Substitutions in an antibody Fv modelled against an actinomycete acyl carrier protein

A proline set among acidic residues was the most distinctive feature of the site on the target, an acyl carrier protein from Actinomycetes.

Target sequence: MTDVYQQLVEILTTRFETEPDEIGPDVTFEELDLDSLFMVELALVLQKEFNVKIADEDATPRTTIGALAGVIEASLSRAA

Starting Fv: VH: EVQLQQSGAELVKPGASVKLSCTASGFSITSLVIHWVKQRPEKGLEWIGRIYPRLGLIKYDPKFQDKATITADTSSNTAYLQLSSLTSEDTAVYYCAGSDFLNKIYWGQGTTLTVSS VL: DIQMTQSPASLSASVGETVTITCRASGNVGSFFAWYQQKQGKSPQLLVYNAVNLADGVPSRFSGSGSGTQYSLKINSLQPEDFGSYYCQHFRFGPWTFGGGTKLEIK

All structures were predicted, and every effect on binding was computed from those models rather than measured. Residues were numbered sequentially along each chain, not by an antibody convention.

In the starting model, that proline, target P20, lay against heavy Y52, L57 and F101. Around it, heavy R50 formed salt bridges with target E19 and D21, heavy K59 with target E19, and heavy R54 with target E10. Each variant was compared with its parent, the best design up to that point.

(1) Light R92Q replaced a CDR-L3 arginine that formed a salt bridge with target E31. In terms of predicted binding, it was a large step backward from the parent. The complex could not be modelled reliably, leaving the new contacts unknown. Glutamine can form hydrogen bonds but carries no charge, so the loss probably reflected weaker attraction to this acidic patch.

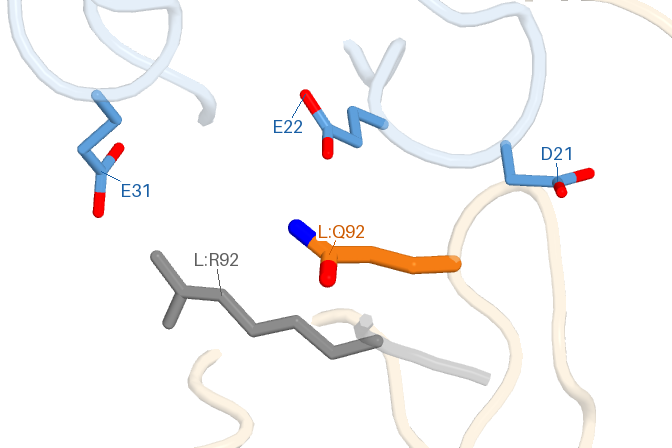
Light R92Q laid onto the parent's pose, with the old side chain in gray, the new one in orange and target D21, E22 and E31 in blue. These views use one predicted model apiece and draw its polar contacts as dashes; the text goes by what most predictions agree on, which may be fewer bonds.

(2) Heavy Y52L changed a CDR-H2 tyrosine that rested against target T13 and P20. Set against the parent, the variant showed far inferior predicted binding. No dependable binding arrangement emerged. Leucine, though hydrophobic, may have lacked the reach and the flat face with which an aromatic ring covers a proline.

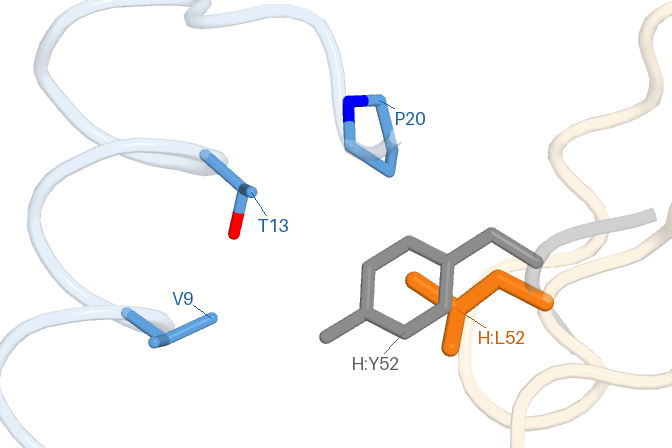
Heavy Y52L laid onto the parent's pose, near target V9, T13 and P20.

(3) Heavy V33R altered a CDR-H1 valine that only grazed target P20 and D21. Of the two designs, the better predicted binder was the parent, by a wide margin. The variant's placement on the target was uncertain. Although arginine could in principle pair with the aspartate, it was probably too bulky for the space beside the proline.

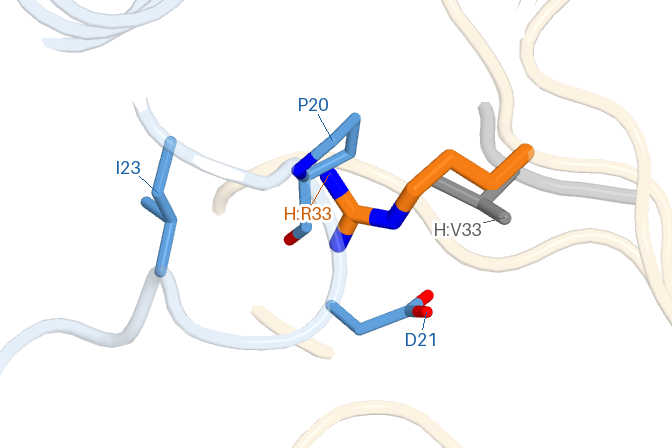
Heavy V33R overlaid on the parent's pose, with target P20, D21 and I23.

(4) Heavy V33I added a single carbon to the same valine at the fringe of target P20 and D21. The models indicated that it likely favored complex formation. Isoleucine settled against target P20, apparently filling a small gap while retaining valine's branched, nonpolar character. This variant became the parent.

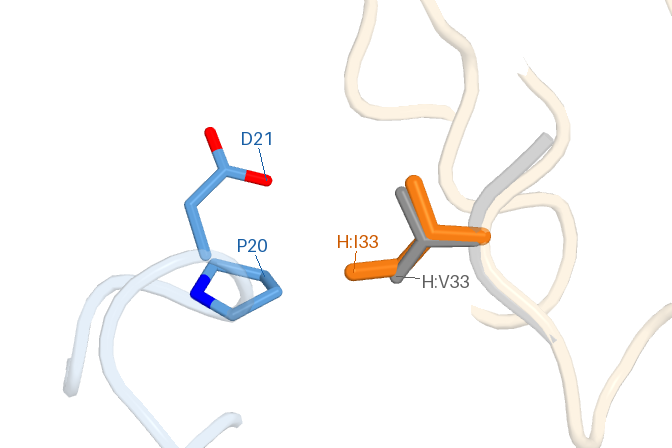
Heavy V33I beside target P20 and D21.

(5) Heavy I33A exchanged that isoleucine, now in contact with target P20, for alanine. With it, the modelled complex seemed much more loosely bound. Its geometry was unresolved, but a methyl group presumably fell short of the proline. Together, the substitutions here suggested a need for a medium-sized hydrophobic side chain, and isoleucine was retained.

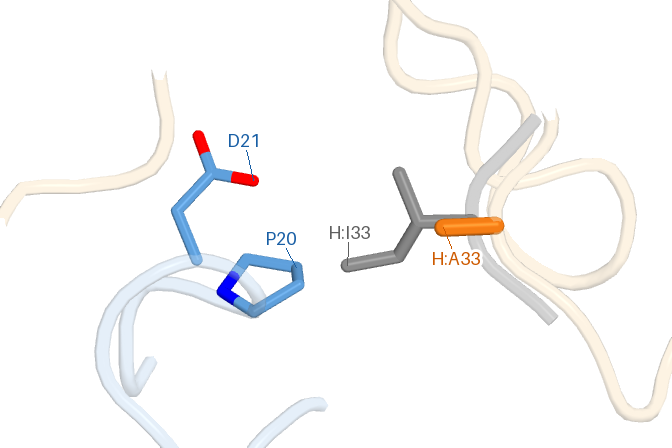
Heavy I33A laid onto the parent's pose, near target P20 and D21.

(6) Heavy L102I/light F91Y changed a CDR-H3 leucine that contacted target M1, Y5 and P25, and a CDR-L3 phenylalanine that brushed target D21. For predicted binding, the pair was an improvement over the parent, and both were carried forward. Heavy I102 kept target M1 and Y5, heavy N103 took over target P25, and light Y91 lightly touched target D21 and E22. Target D21 also gained packing from heavy I33 and a hydrogen bond from heavy H35, while losing a salt bridge with heavy K59. Heavy L57 lost contact with target P20, and light F32 with target I23. A closer fit around target D21 may have explained the gain, but this variant isolated neither substitution.

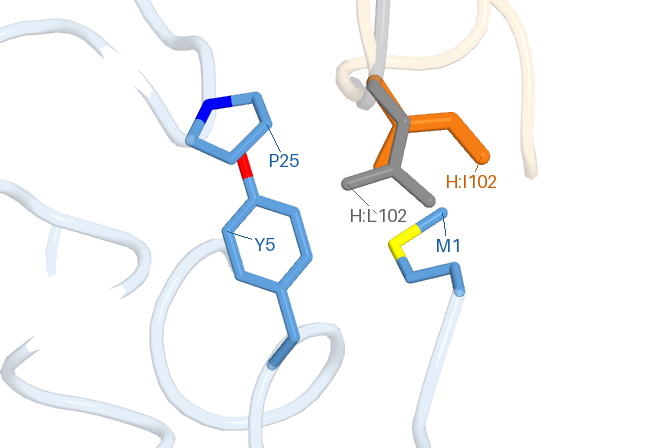
Heavy L102I with target M1, Y5 and P25.

(7) Heavy Y52Q/F101W altered two aromatic residues. The tyrosine lay against target T13 and P20, while the CDR-H3 phenylalanine contacted target V9, P20 and I23 and made a backbone hydrogen bond to target Y5. Compared with the parent, the variant's computed binding was far inferior, and no trustworthy complex was obtained. Glutamine may have uncovered the proline, or tryptophan may have crowded the hydrophobic patch; the effects could not be separated.

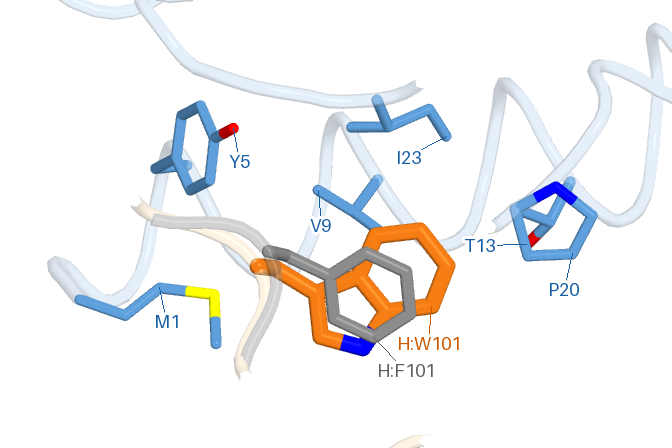
Heavy F101W overlaid on the parent's pose, with target residues including Y5, V9, P20 and I23.

(8) Heavy D100F replaced a CDR-H3 aspartate that made only marginal contact with target M1. Between parent and variant, the parent was predicted to be much the better binder. The variant had no well-defined position on the target. So slight an original contact did not explain the loss, which might have arisen from a change in loop shape.

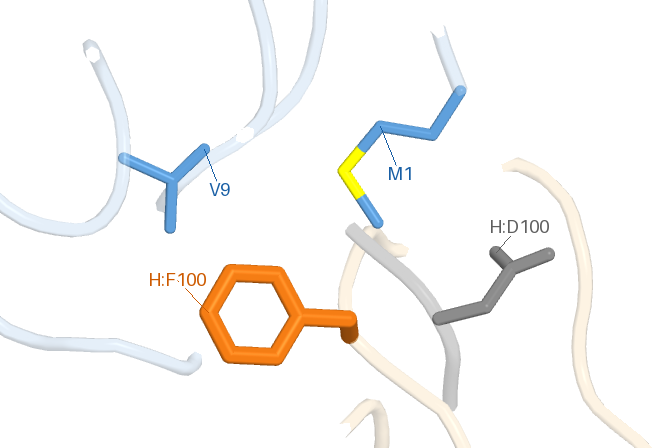
Heavy D100F laid onto the parent's pose, near target M1 and V9.

(9) Heavy S31T added a methyl group to a CDR-H1 serine that skimmed target Q6. It was predicted to disfavor complex formation strongly. Threonine made no persistent target contact. Elsewhere, the links from heavy H35, K59 and N103 to target D21, E19 and P25, respectively, disappeared, while heavy L57 met target P20 and light F93 packed against target E22. The branched side chain may have shifted its loop and, with it, the seating of the Fv.

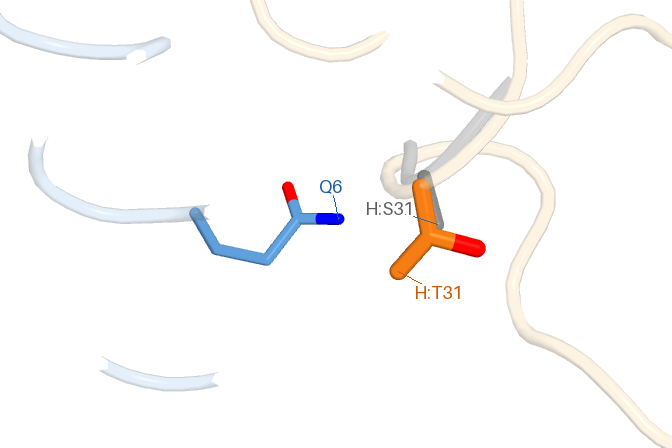
Heavy S31T beside target Q6.

(10) Heavy H35G removed the histidine side chain that hydrogen-bonded to target D21. The overall complex seemed far more loosely bound in the prediction, and its contacts could not be assigned. Glycine probably sacrificed the hydrogen bond and may also have left a cavity beneath the binding loops.

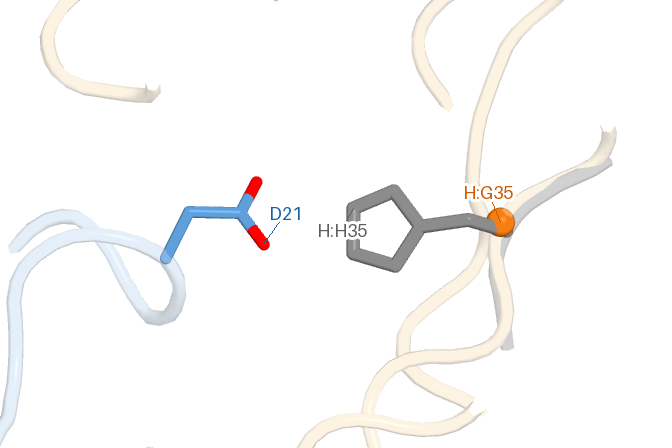
Heavy H35G overlaid on the parent's pose, with target D21.

(11) Heavy D100G changed the aspartate that scarcely reached target M1. In computed binding, this was a major step backward from the parent, with no reliable model of the complex. Since both a large residue and the smallest one fared badly, the aspartate itself seemed to matter, perhaps by holding CDR-H3 in a shape that presented heavy F101 and I102.

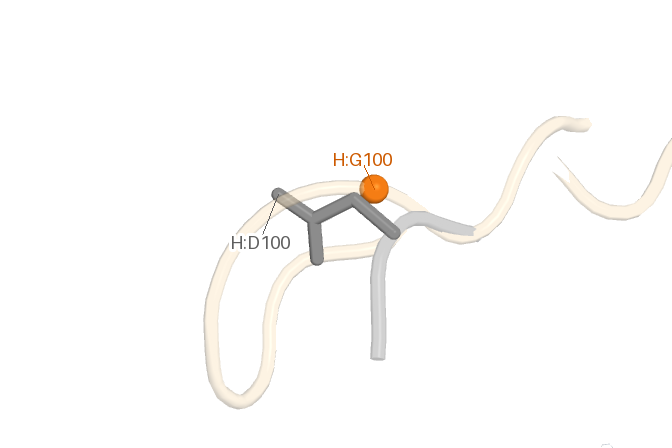
Heavy D100G laid onto the parent's pose, with no target residue near enough to be drawn.

(12) Light F93L replaced a CDR-L3 phenylalanine whose backbone hydrogen-bonded to target E22. When the variant was set against the parent, their predicted binding was essentially indistinguishable. Leucine kept the bond, although heavy N103 lost contact with target P25. A main-chain interaction plausibly had little need of the aromatic ring. The substitution was not carried forward.

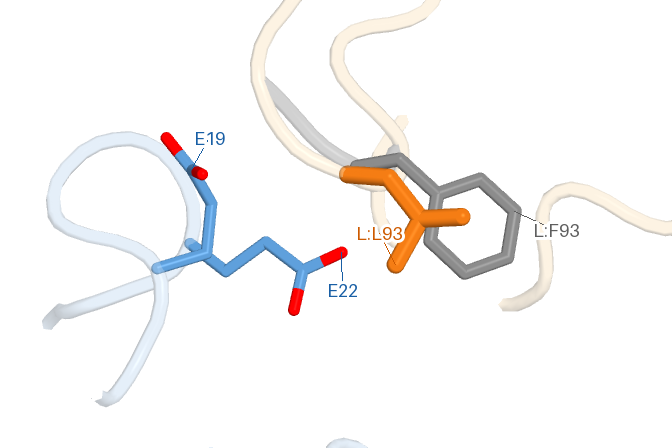
Light F93L with target E19 and E22.

(13) Light P95G changed a CDR-L3 proline that had no consistent contact with the target. Of the two designs, the better predicted binder was the variant, which became the parent. The glycine backbone formed a hydrogen bond to target D21, while the salt bridge between heavy K59 and target E19 was lost. Unlike proline, glycine has an amide hydrogen and wide conformational freedom, either of which could have helped the loop engage the aspartate.

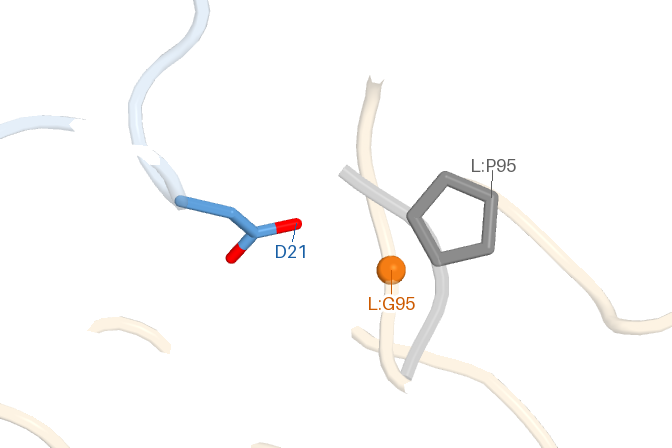
Light P95G beside target D21.

(14) Heavy Y52R/light R92Y replaced the tyrosine on target P20 and an arginine that by then formed salt bridges with target E22 and D33 and a hydrogen bond to the backbone of target E31. According to the models, the pair likely disfavored complex formation to a large degree. No clear binding mode remained. The exchange preserved net charge but presumably put the ring and the charge where each was less useful, although neither substitution could be blamed alone.

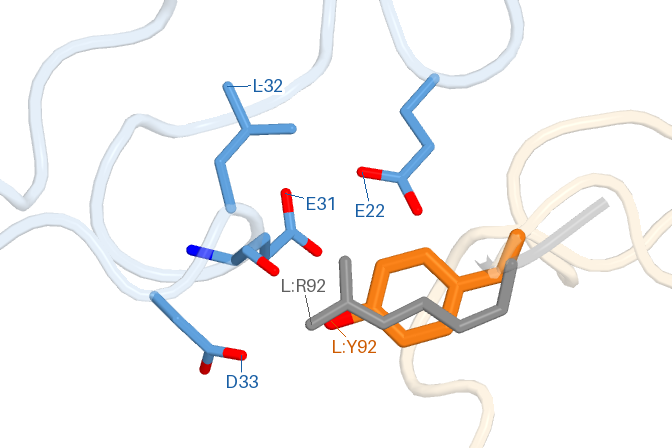
Light R92Y overlaid on the parent's pose, with target E22, E31, L32 and D33.

(15) Heavy I102L restored the original leucine where isoleucine contacted target M1 and Y5. The modelled complex seemed about as tightly bound as before, and the parent was kept. Leucine held both contacts and reclaimed target P25 from heavy N103. The two isomers thus appeared interchangeable, pointing to light F91Y as the likelier source of the gain in variant 6, though this comparison was made with light P95G present.

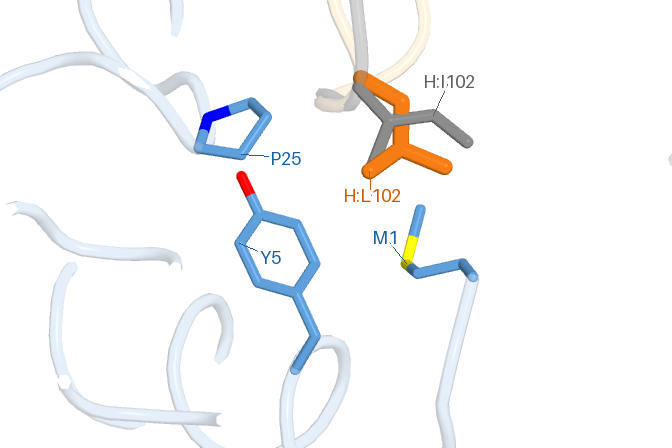
Heavy I102L with target M1, Y5 and P25.

(16) Heavy R54A/light Y91E changed a CDR-H2 arginine paired with target E10 and the tyrosine at the edge of target D21 and E22. In terms of predicted binding, it was a large step backward from the parent. The Fv could not be placed with any certainty. Removing a positive charge and adding a negative one probably suited this acidic surface poorly, but their separate contributions were unknown.

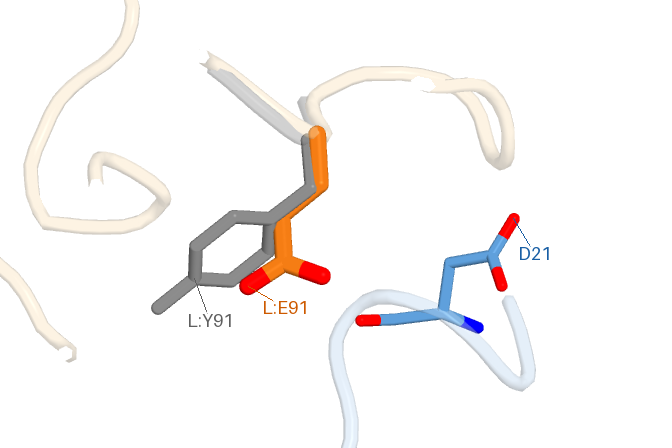
Light Y91E laid onto the parent's pose, near target D21.

The best design overall was variant 13, which carried heavy V33I/L102I and light F91Y/P95G and was predicted to bind far better than the starting Fv.

Final Fv: VH: EVQLQQSGAELVKPGASVKLSCTASGFSITSLIIHWVKQRPEKGLEWIGRIYPRLGLIKYDPKFQDKATITADTSSNTAYLQLSSLTSEDTAVYYCAGSDFINKIYWGQGTTLTVSS VL: DIQMTQSPASLSASVGETVTITCRASGNVGSFFAWYQQKQGKSPQLLVYNAVNLADGVPSRFSGSGSGTQYSLKINSLQPEDFGSYYCQHYRFGGWTFGGGTKLEIK

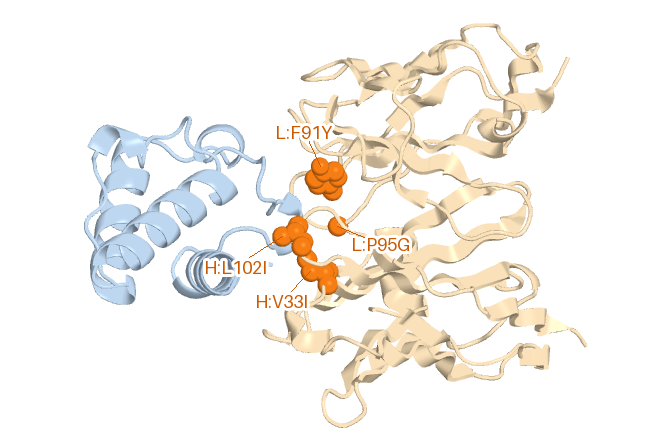
The whole final complex, with the target in pale blue, the Fv in pale orange and the side chains that differ from the start as orange spheres.

Overall, the predictions favored a closely fitted hydrophobic center around target P20, with isoleucine at heavy 33 and aromatic rings at heavy 52 and 101, although the latter position was never varied alone. Beside it, heavy L55 covered target T13 and T14, and either leucine or isoleucine at heavy 102 served against target M1 and Y5.

For the surrounding acidic residues, they favored positive charges and hydrogen-bond donors. In the final model, heavy R50 paired with target E19 and D21, heavy R54 with target E10, and light R92 with target E22 and D33. Glycine at light 95 offered its backbone to target D21, with tyrosine apparently preferred nearby at light 91. Light S31, F32, Y49 and N53 extended the interface toward target D26 and E31 but were not tested, while light 93 bonded through its backbone and accepted phenylalanine or leucine.

The predictions argued against removing the tested arginines, adding acidic residues near target D21, replacing the ring at heavy 52, or placing a very small or a long, charged side chain at heavy 33. They also favored leaving heavy S31, H35 and D100 intact, even though none was among the main contacts of the final model.